# A helical minibinder against a putative quinol monooxygenase

The target, a putative quinol monooxygenase from an unclassified Vibrio (possibly one domain of the protein): MANLTILAKIEAKPGQSEFVKQEVLKLVTPSRQDEGCIEYRLQADNNNDGLFVMFEVWQSSEMLKKHMETEHFQAFVKNTEGKIEPLVVNEMTELA

The starting design, an 82-residue minibinder: SASVLSEEERRLMEEQVEQLESFLENAEEALRNGEKLAEVFSERDVVSQLAILENLMVNFGDQPELPELIERAFEVFRAMEQ

Structure prediction before any mutation:
């Protein structure tokens, strides 16, 4: 029924900003092709070159779960091991 | 090999593991009782646990405690699709 809005905050550890940036960029195009992906938009913080936010909208929790099982998601996880601060994921209700 | 966690990172990991394990135990018990997980847990509950799973995978997936837990979690989430 209602779409799921997710904000994922990804912060590179010191010295890892460019590496992490390339990894999150690689994630965008294949994630937009995932079943049930309505939005997948990458933001970079203007004052912190290691801070990124992914704005995501999914048709259902099932579709979000399938995204997490994909090769591109798994590759992101593996490639960023030890290079990011703890991921912060916020589940949101769209108000407008 | 496993990365070295700060005390704060380890505490966060352990809290999230505990939360996810509690959910999985309840879901597995419901399955053993023949219940449909979609009738037992709200969509919001499921999304909250998926967010915890995502955090554990991304932040702590290289820790020795996590691979079996992650696999177990995906088995439960897949069962909800049925």
């Amino acid at each position: 029924m209602a779409n799921l809005t997710i904000l994922a905050k990804i912060e590179a550890k010191p010295g890892q900003s460019e590496f992490v940036k390339q990894e999150v960029l690689k994630l965008v195009t294949p994630s937009r092709q995932d079943e049930g992906c309505i939005e997948y938009r990458l933001q970079a913080d203007n004052n912190n070159d290691g801070l990124f936010v992914m704005f995501e909208v999914w048709q259902s929790s099932e579709m979000l779960k399938k995204h997490m099982e994909t090769e591109h998601f798994q590759a992101f996880v593996k490639n960023t091991e030890g290079k990011i601060e703890p991921l912060v994921v916020n589940e949101m209700t769209e108000l407008a | 090999s496993a990365s070295v966690l700060s005390e704060e990172e380890r505490r966060l990991m352990e809290e999230q593991v505990e939360q996810l394990e509690s959910f999985l135990e309840n879901a597995e018990e419901a399955l053993r009782n023949g219940e449909k997980l979609a009738e037992v847990f709200s969509e919001r509950d499921v999304v909250s646990q998926l967010a915890i799973l995502e955090n554990l995978m991304v932040n702590f997936g290289d820790q020795p405690e996590l691979p079996e837990l992650i696999e177990r979690a995906f088995e439960v989430f897949r069962a909800m699709e049925q």

The site spanned a helical stretch of the target, from S61 to V77, and the neighboring strands bearing L4, I6, V89 and E91. A loop containing P86 and L87 ran along one side. The binder's second helix lay across this surface, its third helix met target K65, M68 and E69, and its first reached K13 and P86.

All structures and binding changes described here were computed, and none was measured. Each candidate carried one mutation in the binder and was compared with the parent, the best design up to that point.

## 1. V47K

The V47K mutation was computed to be unfavorable. In the parent, this valine on the second helix rested against target L4 and E91. Lysine might in principle have paired with the glutamate, but the candidate yielded no reliable complex. A long, charged side chain was probably a poor substitute for a compact one beside L4.

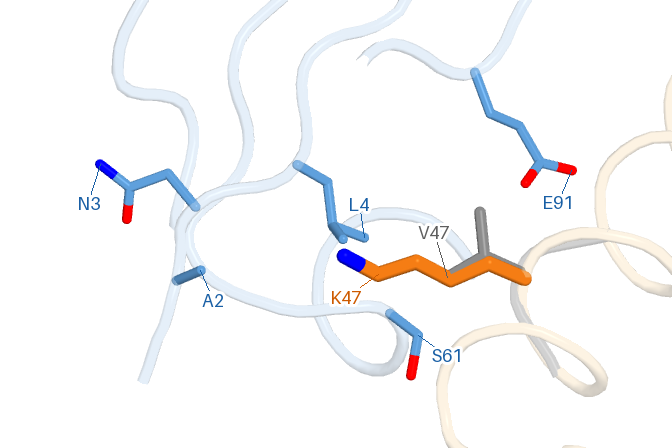
V47K laid onto the parent's pose near target L4, S61 and E91, with the old side chain in gray, the new one in orange and target residues in blue. Throughout, dashed lines are the polar contacts of just the one model drawn; a bond that most other predictions lack is treated as absent in the text.

## 2. F74L

A large predicted loss followed from F74L. The phenylalanine, on the binder's third helix, had lain against target K65, M68 and E69, whose side chains all offer nonpolar carbons to a ring. The leucine candidate could not be placed with confidence, suggesting that a smaller, branched group could not replace that broad surface. The starting design remained the parent.

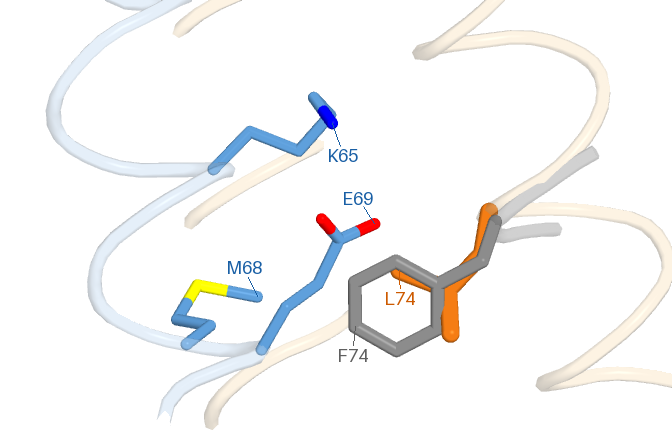
F74L beside target K65, M68 and E69.

## 3. A51I

A51I was computed to be strongly favorable. Alanine, on the second helix, had reached only target V89, whereas isoleucine also met I6 and E91. The larger hydrophobic group appeared to fill spare room above the target's strands.

Elsewhere, binder E9 lost its salt bridge to K13, L12 eased away from P86, and the backbone of S48 lost its hydrogen bond to E91. The new packing seemingly outweighed these costs, and the candidate became the parent.

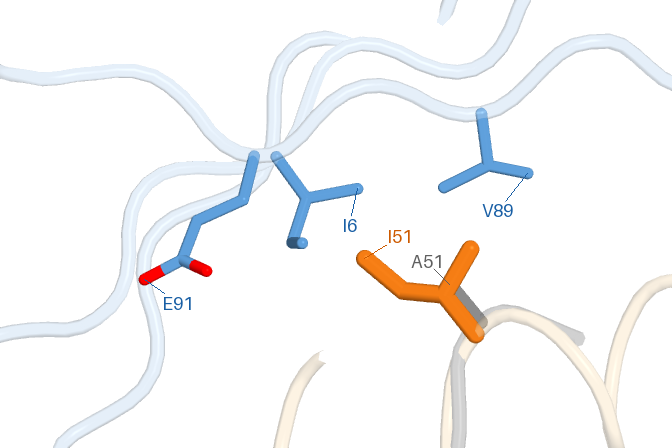
A51I with target I6, V89 and E91.

## 4. V58T

Introducing V58T was expected to hurt binding badly. The valine, farther along the second helix, sat against target F73 and L87, and threonine kept only the contact with L87. The two side chains are nearly the same shape, so the likely cause was the exchange of a methyl for a hydroxyl, which is costly to bury without a hydrogen-bonding partner.

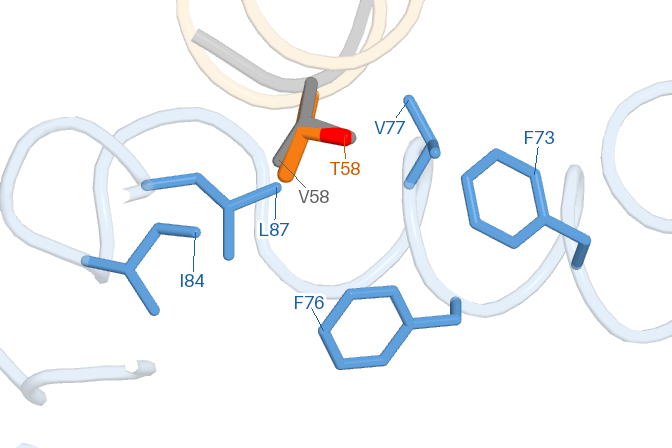
V58T among target F73, F76, V77, I84 and L87.

## 5. I51E

The I51E candidate showed a large predicted loss. Isoleucine had covered target I6, V89 and E91, and with glutamate no dependable binding arrangement emerged. A carboxylate here would face both a hydrophobic patch and the like charge of E91, either of which could have contributed.

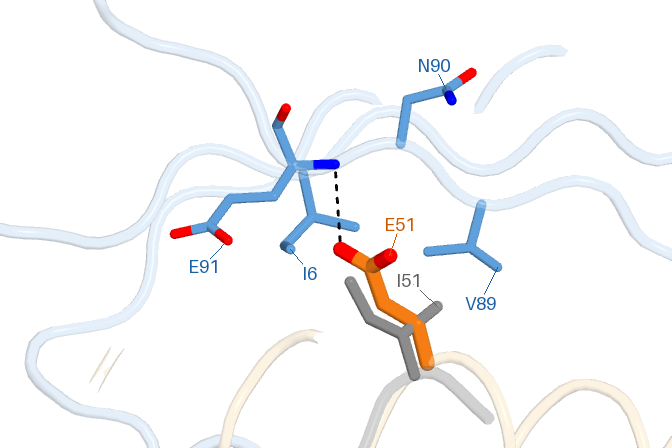
I51E near target I6, V89, N90 and E91.

## 6. L50W

L50W was computed to be highly unfavorable. In the parent, this leucine on the second helix fitted against S61 and K65 of the target's helical stretch. The tryptophan candidate had no well-defined placement. Since both residues are hydrophobic, the likelier problem was the bulk of a rigid indole between closely apposed helices.

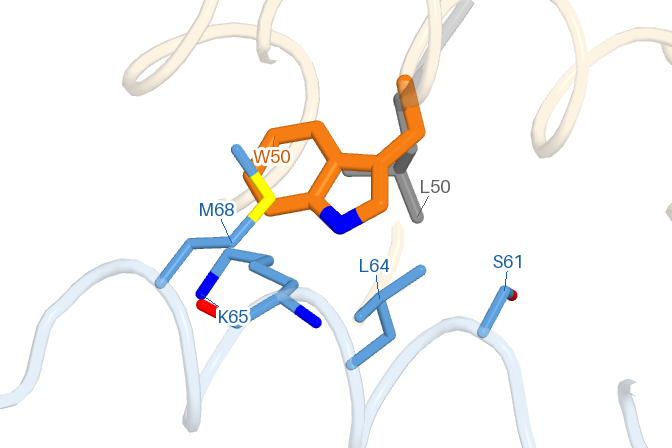
L50W with target S61, L64, K65 and M68.

## 7. E43A

Predicted binding was essentially unchanged by E43A. The glutamate, at the beginning of the second helix, had formed hydrogen bonds with target S61, including its backbone. Alanine gave these up and merely grazed target M1. Bonds at the rim of an interface compete with water, which may explain why they seemed worth so little. The parent kept E43.

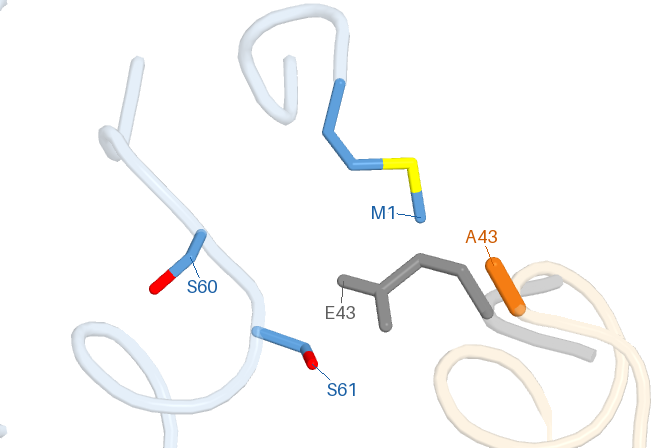
E43A near target M1, S60 and S61.

## 8. L12I

L12I was computed to be neutral and was not carried forward. The leucine, on the first helix, only brushed target P86 in this parent, and isoleucine made no persistent contact. Rearranging the branches of so peripheral a side chain apparently left little to gain or lose.

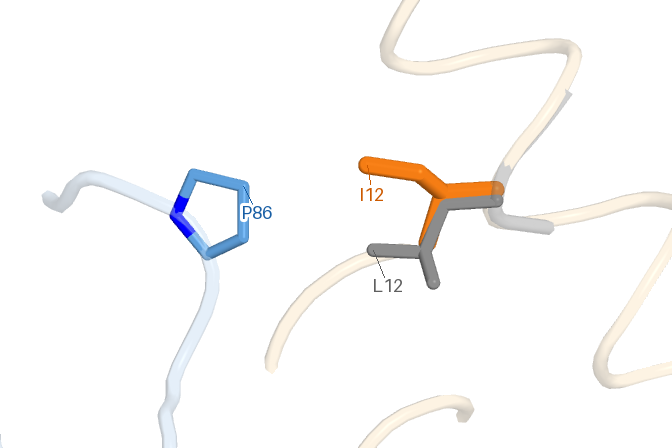
L12I and target P86.

## 9. F74Y

For F74Y, the predicted loss was large. Phenylalanine had spanned target K65, M68 and E69, but tyrosine retained only E69. The added hydroxyl may have displaced the ring by demanding extra room or a polar partner. Together with the leucine result, this suggested that neither hydrophobicity nor aromaticity alone was enough.

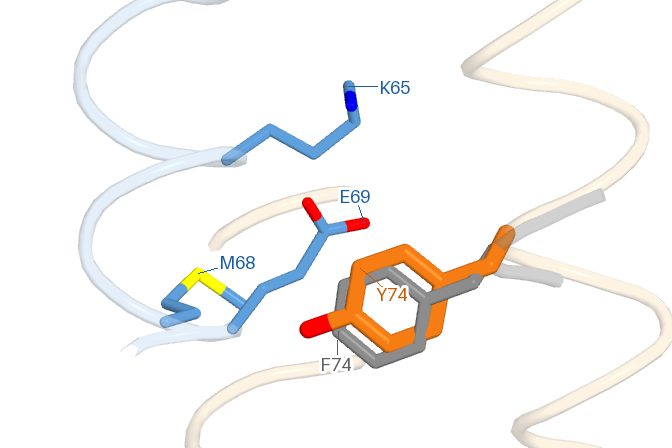
F74Y beside target K65, M68 and E69.

## 10. F74L

F74L, this time on the parent containing I51, was again expected to hurt considerably. Leucine touched target E69 but lacked the ring's contacts with K65 and M68. On the second helix, binder M57 also lost its packing with F73, and E43 its hydrogen bond to the backbone of S61. These distant changes suggested that F74 helped to seat the binder as a whole.

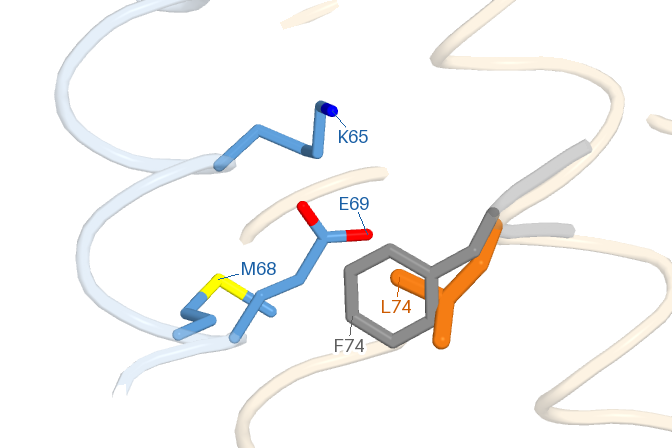
F74L in the I51 parent, with target K65, M68 and E69.

## 11. I51R

The I51R mutation was computed to be very unfavorable. Isoleucine's packing against target I6, V89 and E91 gave way to a complex that could not be reliably modelled. Arginine offered a charge complementary to E91, yet it fared poorly, as glutamate had. The position therefore seemed to call for nonpolar packing rather than a charge of either sign.

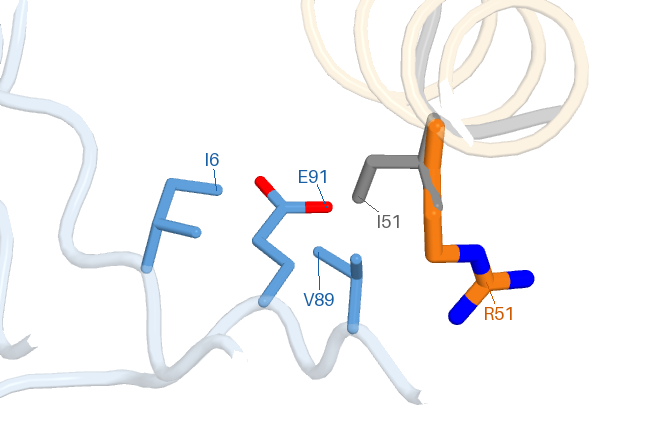
I51R with target I6, V89 and E91.

## 12. L53W

L53W produced a large predicted loss. The leucine, in the middle of the second helix, had leaned on target M68. Methionine often packs well against aromatic rings, but the tryptophan candidate found no convincing fit. As at position 50, the indole may have been too large for the available space.

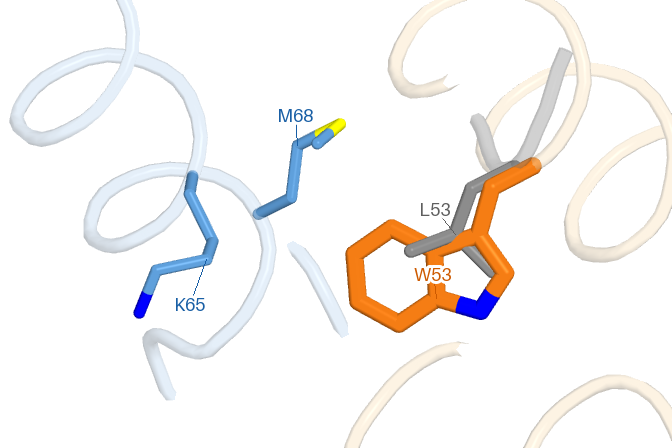
L53W near target K65 and M68.

## 13. N55Q

N55Q was expected to help binding. Asparagine, on the second helix, had made only glancing contact with target L87 and V89. Glutamine packed against V89 and formed a hydrogen bond with its backbone. The extra methylene probably brought the same amide group within reach of the strand. This candidate, carrying both I51 and Q55, became the parent.

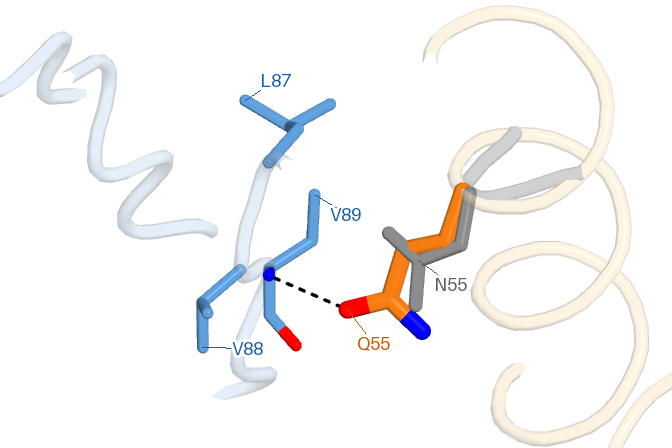
N55Q alongside target L87, V88 and V89.

## 14. N59M

The N59M candidate registered a predicted loss. Asparagine, near the end of the second helix, had touched target P86 and L87 and hydrogen-bonded to the L87 backbone. Methionine spread across the loop from I84 to L87 but could not supply that bond.

The rest of the interface shifted too. Binder Q55 moved its hydrogen bond from the backbone of V89 to that of L87, and I51 lost touch with I6 and E91, while E9 regained its salt bridge to K13 and L12 its packing on P86. Wider coverage of the loop apparently did not repay the lost polar contact and the disturbance at the strands.

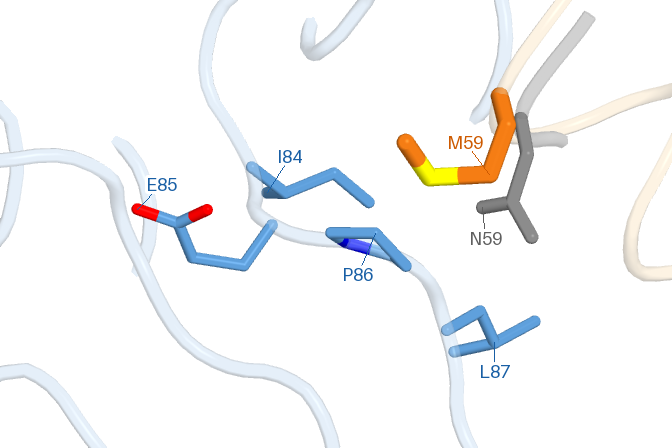
N59M against target I84, E85, P86 and L87.

## 15. E75R

E75R made no appreciable difference to predicted binding, and the parent was retained. Although adjacent to F74 on the third helix, neither the glutamate nor the arginine made lasting contact with the target. Even a charge reversal was tolerated, presumably because it lay outside the interface.

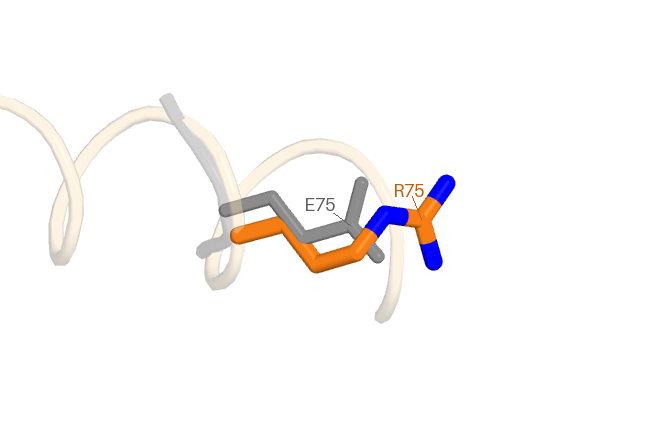
E75R, with no target residue close enough to be drawn.

## 16. E39S

The computed effect of E39S was negligible. This position lay in a binder loop and stayed clear of the target with either side chain. Elsewhere, binder E9 came close to the like-charged target E85, without evident consequence. The mutation was not adopted.

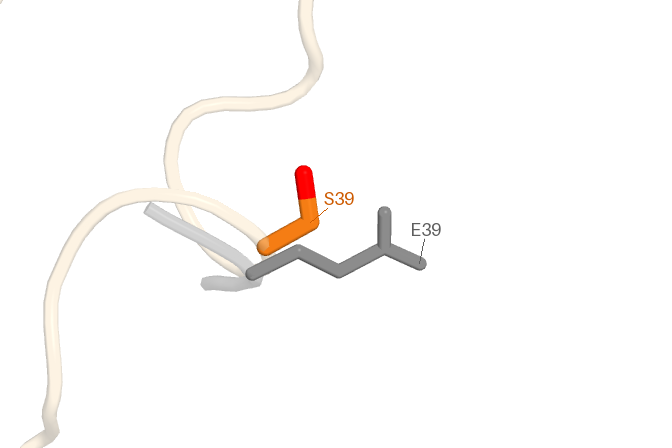
E39S, with no target residue near enough to appear.

## 17. N59S

N59S brought a predicted gain. Serine gave up asparagine's packing against target L87 but kept both the contact with P86 and the hydrogen bond to the L87 backbone. Binder E9 recovered its salt bridge to K13 and touched P86, though it also lay near the negative charge of E85, and I51 lost contact with I6.

The salt bridge had also returned with methionine, so it was unlikely to explain the gain alone. A more consistent reading was that a short polar side chain let the helix settle against the loop while preserving the backbone bond. The candidate became the parent, adding S59 to I51 and Q55.

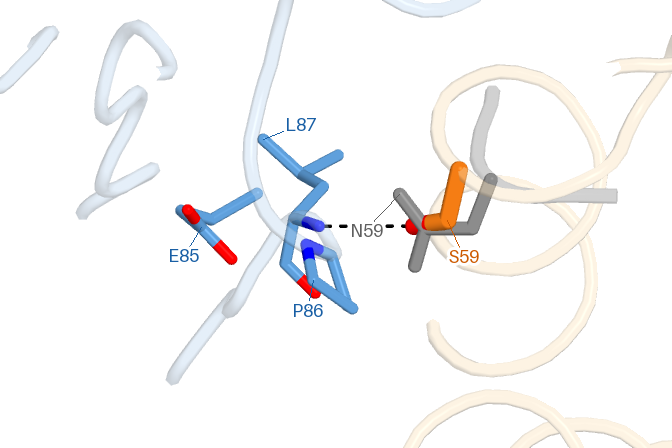
N59S beside target E85, P86 and L87.

## 18. V47T

V47T was computed to be roughly neutral, so valine stayed. Threonine kept the packing against target L4 and lost that against E91. Given the earlier result with lysine, compact shape seemed to matter more here than strict hydrophobicity. The same exchange had been costly at position 58, whose neighbors F73 and L87 were both nonpolar.

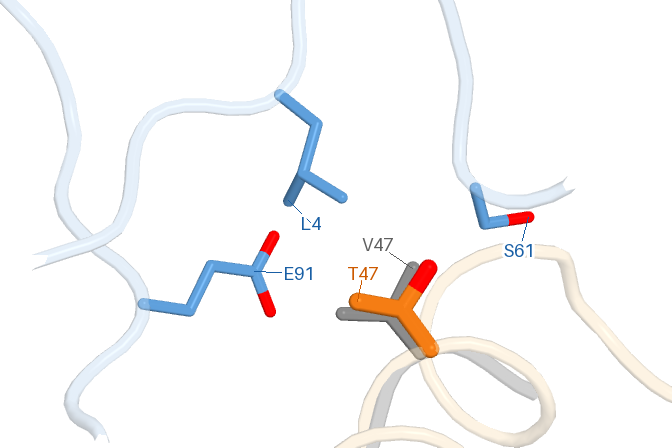
V47T near target L4, S61 and E91.

## 19. L31S

L31S left predicted binding about where it was and was not kept. Neither leucine nor serine at this first-helix position engaged the target. The result concerned the interface only and did not establish whether the binder would fold as stably without the leucine.

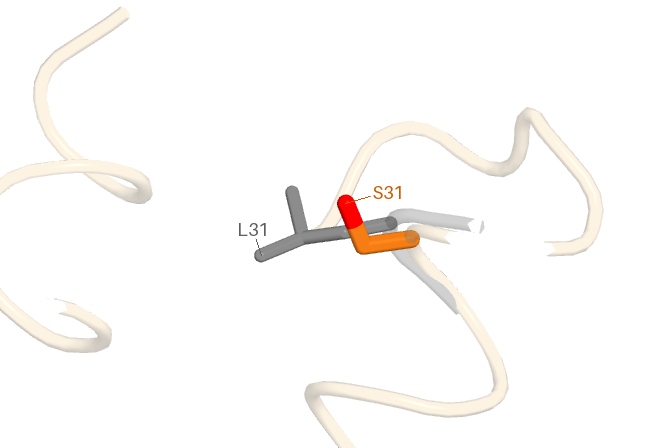
L31S, with no target residue within drawing range.

## The resulting design

The best design came from candidate 17 and had this sequence: SASVLSEEERRLMEEQVEQLESFLENAEEALRNGEKLAEVFSERDVVSQLIILEQLMVSFGDQPELPELIERAFEVFRAMEQ

It combined A51I, N55Q and N59S, all on one face of the second helix. Its interface was modelled with confidence and represented a large predicted gain over the starting design.

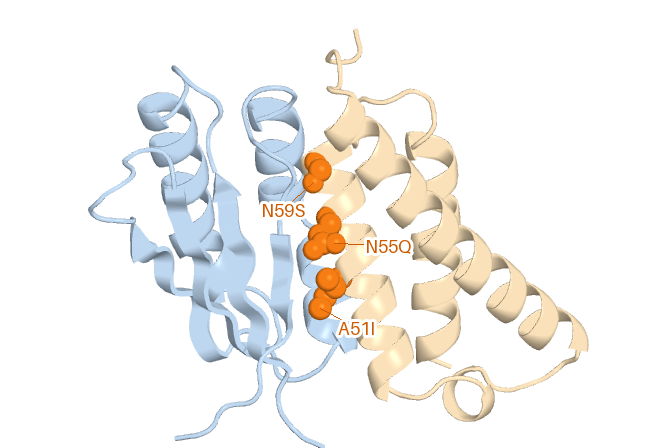
The final complex, with the target in pale blue, the binder in pale orange and the side chains that differ from the start as orange spheres.

## What the target asks of a binder

The predictions favored a closely fitted hydrophobic center. Binder position 51 did best with isoleucine over target V89 and E91, and position 58 with valine against F73 and L87. Leucines at 50 and 53 suited the target's helical stretch around M68, while phenylalanine at 74 covered K65, M68 and E69 as neither leucine nor tyrosine did. Position 47 accepted a compact, branched residue beside L4, either valine or threonine.

Along the target's loop and adjoining strand, the predictions favored polar side chains of the right length to meet the backbone: glutamine at binder position 55 for V89, and serine at 59 for L87. The substitutions tried at 12, 31, 39, 43 and 75 mattered little. Salt bridges from binder R78 and E81 to target E69 and K65 were present in both the starting and final designs, but their value was not tested.

The changes to avoid, by these predictions, were a charge at 51, lysine at 47, a hydroxyl at 58 or on the ring at 74, leucine at 74, tryptophan at 50 or 53, and methionine at 59. Added bulk was favored where there seemed to be room to fill, and polar groups where the target's backbone offered a partner.